User: The target is a putative phage transcription regulator from Vibrio.

Target sequence: MNNQISLISDDDIDAAFLDHADKLPEVTKLWPQDAQALFVHMKANFEKDHDEQKATELALRALLEMSEYGGGMQFYLPKKDTLFIALRDIQIWSLFNGRNVRELSKRFGITQARIYFILGEQRKIEHQRNQPRLF

Starting antibody Fv, numbered sequentially along each chain: VH: EVQLQQSGAELVRPGALVKLSCKASGFDLEYAVIHWVKQRPEQGLELIGWIAGIDGGTIYDPKFQDKASITADTSSNTAYLQLSSLTSEDTAVYYCARLTPTYTLYWGQGTTLTVSS VL: DIKMTQSPSSMSASLGESVTITCKASRDINNELSWYQQKPWKSPKTLIYYANNLEDGVPSRFSGSGSGQDYSLTISSLESDDTATYYCLQLHEDPGTFGSGTKLELK

Predicted complex (target, then binder):
Amino acid sequence: MNNQISLISDDDIDAAFLDHADKLPEVTKLWPQDAQALFVHMKANFEKDHDEQKATELALRALLEMSEYGGGMQFYLPKKDTLFIALRDIQIWSLFNGRNVRELSKRFGITQARIYFILGEQRKIEHQRNQPRLF
Amino acid sequence: EVQLQQSGAELVRPGALVKLSCKASGFDLEYAVIHWVKQRPEQGLELIGWIAGIDGGTIYDPKFQDKASITADTSSNTAYLQLSSLTSEDTAVYYCARLTPTYTLYWGQGTTLTVSS
Amino acid sequence: DIKMTQSPSSMSASLGESVTITCKASRDINNELSWYQQKPWKSPKTLIYYANNLEDGVPSRFSGSGSGQDYSLTISSLESDDTATYYCLQLHEDPGTFGSGTKLELK
Repeated sequence: MNNQISLISDDDIDAAFLDHADKLPEVTKLWPQDAQALFVHMKANFEKDHDEQKATELALRALLEMSEYGGGMQFYLPKKDTLFIALRDIQIWSLFNGRNVRELSKRFGITQARIYFILGEQRKIEHQRNQPRLF
Repeated sequence: EVQLQQSGAELVRPGALVKLSCKASGFDLEYAVIHWVKQRPEQGLELIGWIAGIDGGTIYDPKFQDKASITADTSSNTAYLQLSSLTSEDTAVYYCARLTPTYTLYWGQGTTLTVSS
Repeated sequence: DIKMTQSPSSMSASLGESVTITCKASRDINNELSWYQQKPWKSPKTLIYYANNLEDGVPSRFSGSGSGQDYSLTISSLESDDTATYYCLQLHEDPGTFGSGTKLELK
């Protein structure tokens, strides 16, 4: 029996949690149903690109970071479509080569006018990011 | 404050050529898509086509493919609509309009073109 | 080419009435439709974007609805300032297509 658990600081618990995330899958069953569902959903999706152990670690890490950020407060996540639109627009910019607007329009299923608008917005973002530094 | 300032009214003869201008202020034409729209007297709106400032790419409605030429000069922040072989059917108000983030049009004040013998 | 069938072409209504203008697209346009108001001698102005979102500064008596191929603009509690011609615009396919317009007159 380990009596040191009551003497461990919150910082120590955080470190122990991360080091043993792969060994605590059964404790997630004690969590609220919404948290369990989110964990199962994230783990299943991480398993598309990772083994089960890594997927478990990633899913638990994601929940830990959301807990730290949220701190018991309610907040909205962006709708999936909003996030996908932002990622789509970045991808369109990365694929643009100066001559492929018609191809991008067909690939992404939106008008050439929309592609050009997205490129204009992305170019403004890149210009602002690349502003000369003042010493 | 975003503005599109269109050139003044034109009175021209049939068969002539005219070039209408649309000067942008409050935004860079280089990063914009500009539409051109025709409205004949007492009639509806007809989309002519558009130009993108990034590379001068254009698309025209097939009805206007042989009538209209859309260009842009990003150094003067001005878009142009050129109309050729004018007839009385070209008598109209012509609008330029900027494509907005909400995927709508923000309109200039319009230019009246009168084609008269 | 997407055709936009707008109806009615004109209408008369009394102050305080509610009216509905419709646009039907020849294909699904995925809510990429906007509504414009044009008063005499003026440029059109945006009322509704993405089928059902009210443009900033537009009175809440204007509303948009619909999906797929069928879209509507409703003006509740008509005011004299609402005398205008109304147009829908699809931007789902290049270069875009306007409806034929609806002229609204107050009795």

Expert: All structures and binding outcomes here are computed predictions, with no experiment behind them.

User: Does the first step, heavy P101E, damage the interface?

Expert: No, it is predicted to benefit binding, so this design becomes the template. In CDR-H3, Glu101 rests against the target's Phe117 just as proline did. The contacts don't explain the gain, though replacing a rigid proline may let the loop settle better.

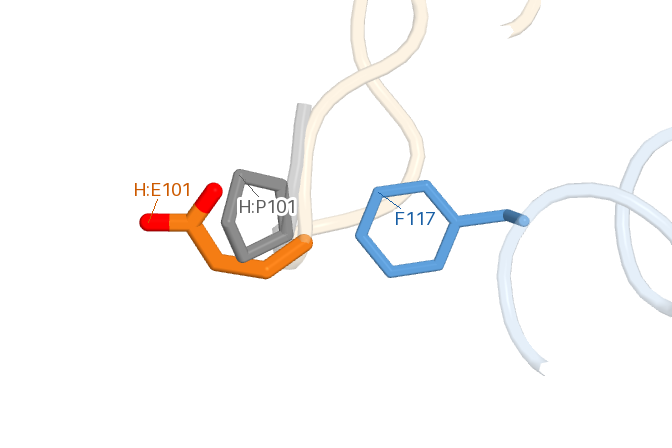
Heavy P101E beside Phe117, with the old side chain gray, the new one orange and target residues blue. The close-ups each come from a single predicted structure, whose polar contacts are dashed; a bond that most other predictions lack is treated as absent in the text.

User: How does heavy Y31R/L99Y change affinity?

Expert: Predicted affinity stays about level, and the template stands. In CDR-H1, Arg31 still lies against the target's Gly120, Arg123 and Lys124, but loses tyrosine's hydrogen bond to His127 and brings positive charge near Lys124. In CDR-H3, Tyr99 trades the target's Ala113 for Arg114 and Phe117, while hydrogen bonds around Arg114 rearrange. Gains and losses may cancel.

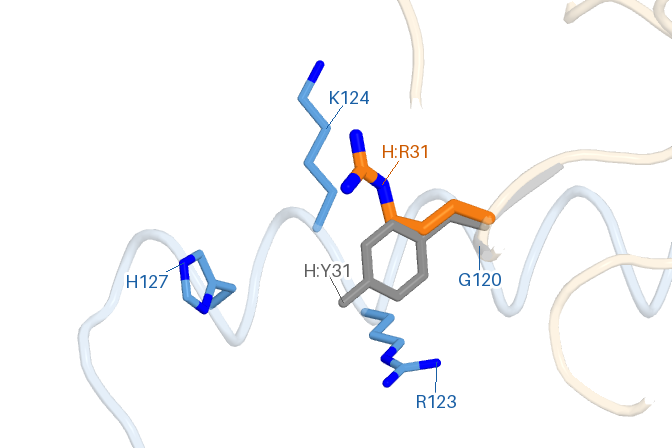
Heavy Y31R with the target's Gly120, Arg123, Lys124 and His127.

User: Could heavy L99Q boost binding?

Expert: No, predicted binding falls sharply. Leu99 sits against the target's Ala113, whereas the glutamine variant cannot be placed reliably on the target. A polar amide may be a poor match for this nonpolar contact.

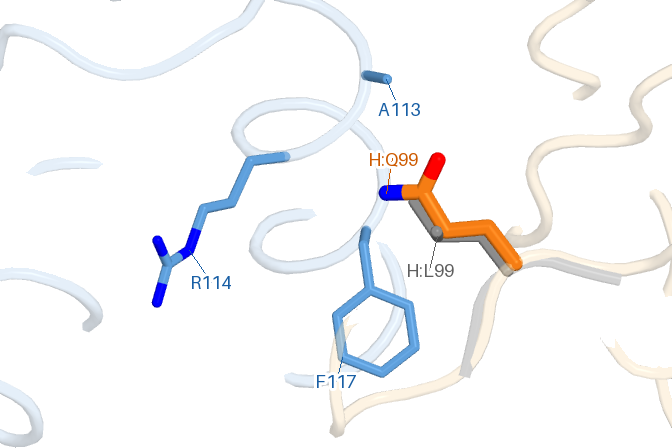
Heavy L99Q with the target's Ala113, Arg114 and Phe117.

User: Would heavy Y31N/I54L harm the interface?

Expert: No, predicted binding improves, and both edits join the template. Asn31 gives up the target's His127 but hydrogen-bonds to Arg123, which heavy Glu30 now also leans on. In CDR-H2, Leu54 keeps the target's Tyr116 and Leu119 and exchanges Arg123 for Phe96, a natural partner for a hydrophobic side chain. Either edit, or both, could be responsible.

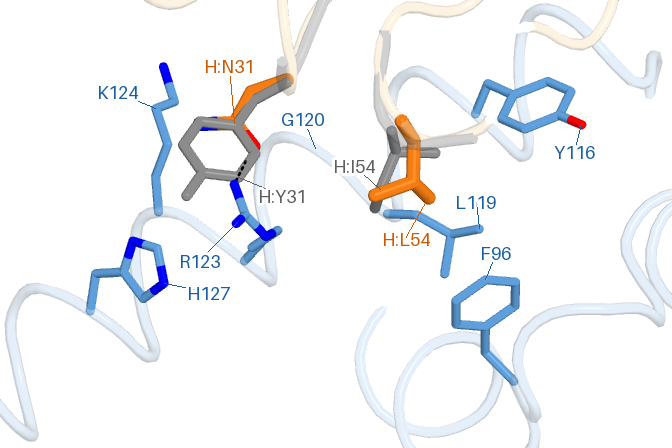
Heavy Y31N/I54L with the target's Phe96, Tyr116, Leu119, Arg123 and His127.

User: What does heavy T100D do to affinity?

Expert: It lowers predicted affinity. Threonine and aspartate at this CDR-H3 position both only graze the target's Phe117, so the contacts offer no clear cause. An extra negative charge beside heavy Glu101 may be unfavorable.

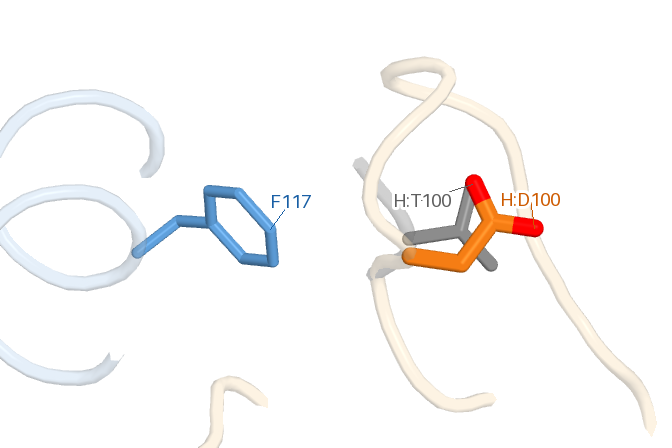
Heavy T100D near the target's Phe117.

User: Could light Y50M/D94S strengthen binding?

Expert: No, modelled binding is much weaker. In CDR-L2, Tyr50 touches and hydrogen-bonds to the target's Arg114, which methionine hardly reaches. In CDR-L3, Asp94 contacts the target's Thr111 and hydrogen-bonds to the Gln112 backbone, while serine only brushes Thr111 and Ala113. Heavy Ile59 also loses Gln112. Two polar anchors go at once, so their shares are unclear.

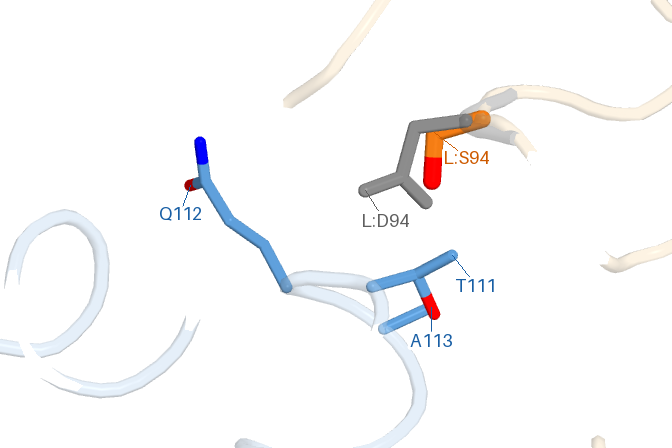
Light D94S with the target's Thr111, Gln112 and Ala113.

User: Does heavy W50F/G57P damage the interface?

Expert: Yes, predicted binding suffers badly, and no dependable bound structure emerges. In the template's CDR-H2, Trp50 spans the target's Gln112, Ala113 and Tyr116, while Gly57 skims Tyr116. A smaller ring may cover too little, or proline may distort the loop.

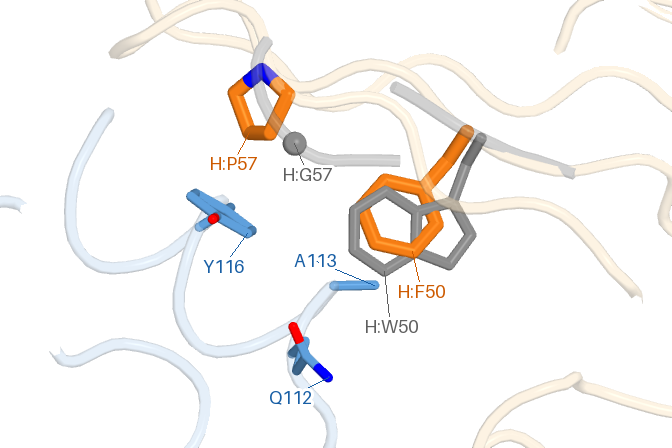
Heavy W50F/G57P with the target's Gln112, Ala113 and Tyr116.

User: How does heavy L99M with light D94S affect affinity?

Expert: Computed affinity drops steeply. Met99 keeps the target's Ala113 and adds Phe117, but Ser94 again loses the bond to the Gln112 backbone, and heavy Ile59 again leaves Gln112. The repetition casts suspicion on D94S, although it is never tried alone.

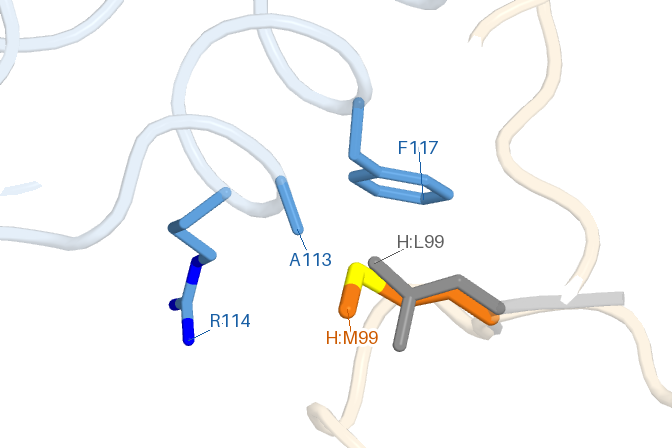
Heavy L99M with the target's Ala113, Arg114 and Phe117.

User: Could heavy I59V/L99N improve binding?

Expert: No, it is predicted to reduce binding. In CDR-H2, the shorter Val59 no longer holds the target's Gln112. Asn99 moves from the target's Ala113 to Phe117, and heavy Glu101 loses its contact with that ring. Lost nonpolar packing at either edited position could explain the decline.

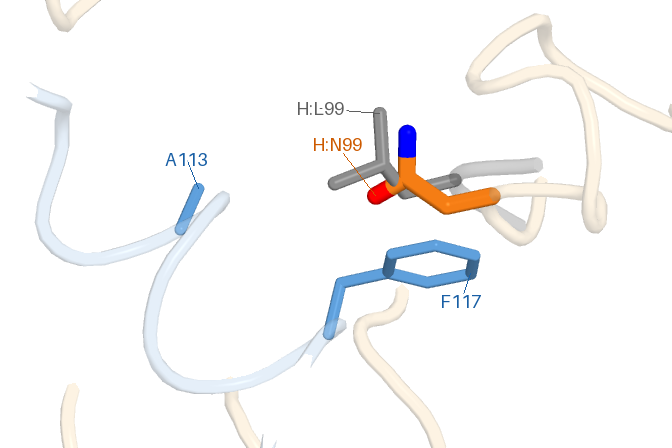
Heavy L99N with the target's Ala113 and Phe117.

User: Would heavy L54W/E101F hurt the interface?

Expert: Yes, predicted binding is far poorer. Leu54 fits against the target's Phe96, Tyr116 and Leu119, and Glu101 against Phe117, but with both replaced the model finds no trustworthy binding arrangement. One or both aromatic rings may be too bulky.

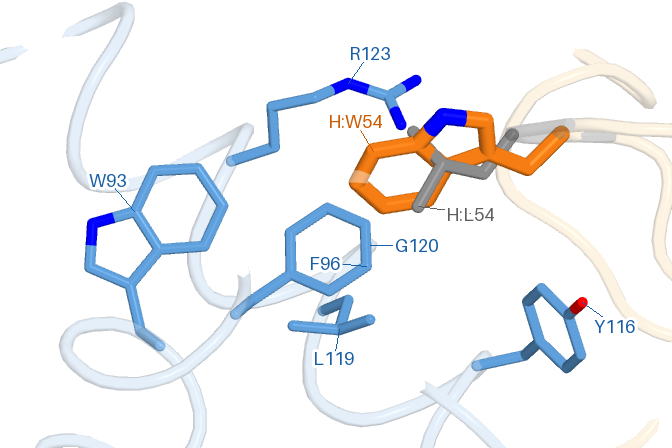
Heavy L54W with the target's Phe96, Tyr116, Leu119 and nearby residues.

User: How does heavy V33H/Y103W change affinity?

Expert: It greatly lowers predicted affinity. Val33 in CDR-H1 lies against the target's Tyr116, while Tyr103 in CDR-H3 touches Arg114 and hydrogen-bonds to Thr111. The variant's placement is too uncertain to read new contacts from. Both replacements are larger, so crowding is plausible.

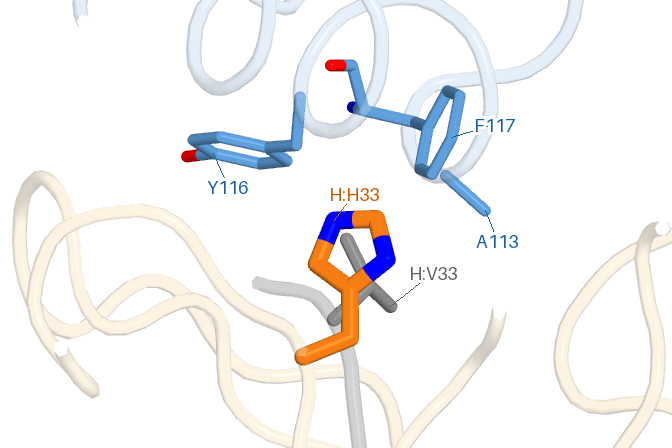
Heavy V33H with the target's Ala113, Tyr116 and Phe117.

User: Could light L91T boost binding?

Expert: No, predicted binding stays about level, so the template is unchanged. In CDR-L3, leucine scarcely meets the target's Thr111, whereas threonine hydrogen-bonds to Arg114. However, light Tyr50 loses its own bond to Arg114, and heavy Tyr103 loses its bond to Thr111 while gaining contact with Phe117. It looks like an even trade.

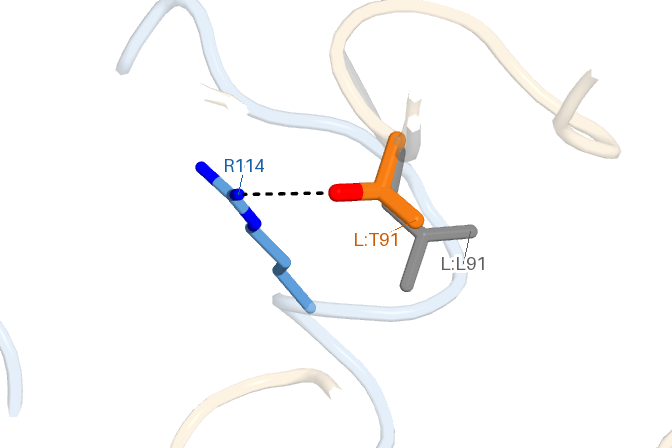
Light L91T with the target's Arg114.

User: Does heavy Y103D damage the interface?

Expert: No, it is predicted to benefit binding and enters the template. Asp103 gives up tyrosine's hydrogen bond to the target's Thr111 but forms a salt bridge with Arg114. That arginine gains a hydrogen bond to the heavy Thr100 backbone, while losing its salt bridge to light Glu32 and its bond to light Tyr50. Light Asp94 adds contact with the target's Gln112 and a bond to the Ala113 backbone. Arg114 appears better served by partners in CDR-H3.

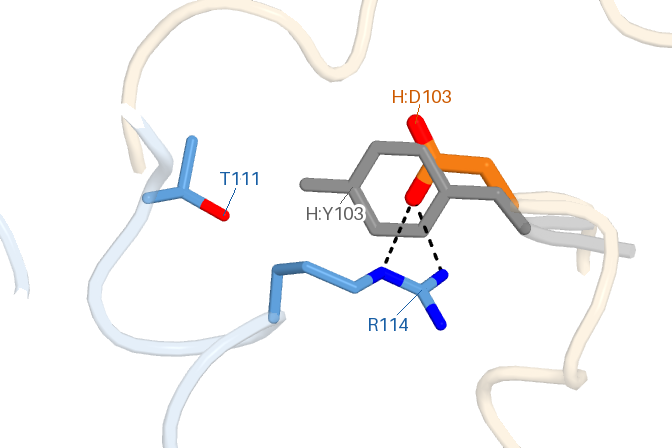
Heavy Y103D with the target's Thr111 and Arg114.

User: What does heavy D55P/T100S do to affinity?

Expert: Predicted affinity falls. In CDR-H2, Pro55 still touches the target's Tyr116 but cannot make aspartate's hydrogen bond. Ser100 preserves the backbone bond to the target's Arg114. Heavy Glu30 swaps its packing and salt bridge with the target's Arg123 for a backbone hydrogen bond, and heavy Leu54 shifts from Phe96 to Arg123. These losses point toward the proline, though the edits are not separated.

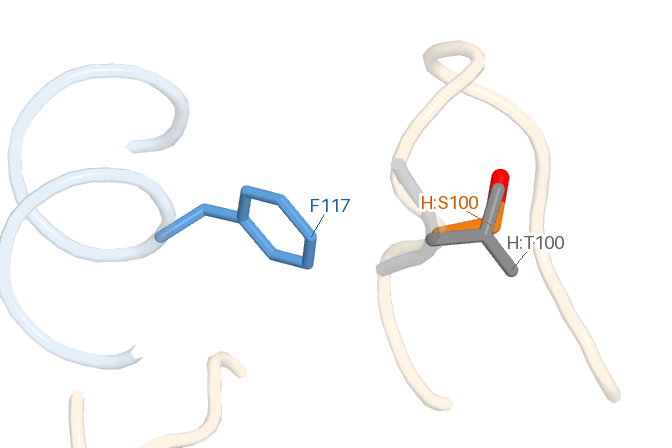
Heavy T100S near the target's Phe117.

User: Which design is best overall?

Expert: The one carrying heavy Y31N/I54L/P101E/Y103D. Its interface is confidently modelled, and its predicted binding is far better than that of the starting design.

Final sequence: VH: EVQLQQSGAELVRPGALVKLSCKASGFDLENAVIHWVKQRPEQGLELIGWIAGLDGGTIYDPKFQDKASITADTSSNTAYLQLSSLTSEDTAVYYCARLTETDTLYWGQGTTLTVSS VL: DIKMTQSPSSMSASLGESVTITCKASRDINNELSWYQQKPWKSPKTLIYYANNLEDGVPSRFSGSGSGQDYSLTISSLESDDTATYYCLQLHEDPGTFGSGTKLELK

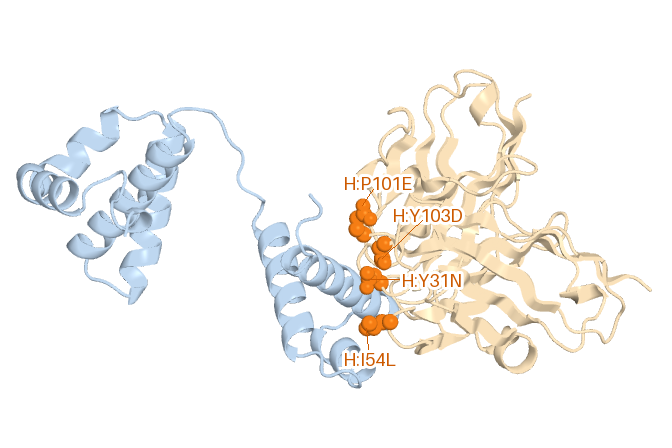
The final complex, with the target pale blue, the binder pale orange and side chains differing from the start as orange spheres.

User: What does this target want from a binder?

Expert: The predictions favor a nonpolar core with polar partners around it, along the target's helical stretch from Gln112 to Lys124.

Heavy Val33, Trp50, Ala52 and Leu54 surround the target's Tyr116, with Leu54 also reaching Phe96 and Leu119, and heavy Asp55 supplying a hydrogen bond. Heavy Ile59 covers the target's Gln112, heavy Leu99 meets Ala113, and heavy Glu101 is preferred to proline beside Phe117.

The target's arginines suit acidic or hydrogen-bonding partners: heavy Asp103 and the Thr100 backbone for Arg114, and heavy Glu30 and Asn31 for Arg123. Light Asp94 appears worth keeping for its bonds to the backbone of the target's Gln112 and Ala113.

The predictions disfavor glutamine at heavy 99 and aspartate at heavy 100. With less certainty, because these edits come in pairs, they also argue against asparagine at heavy 99, bulkier rings at heavy 33, 54, 101 or 103, prolines at heavy 55 or 57, smaller side chains at heavy 50 or 59, and removing the hydrogen-bonding groups of light Tyr50 or Asp94.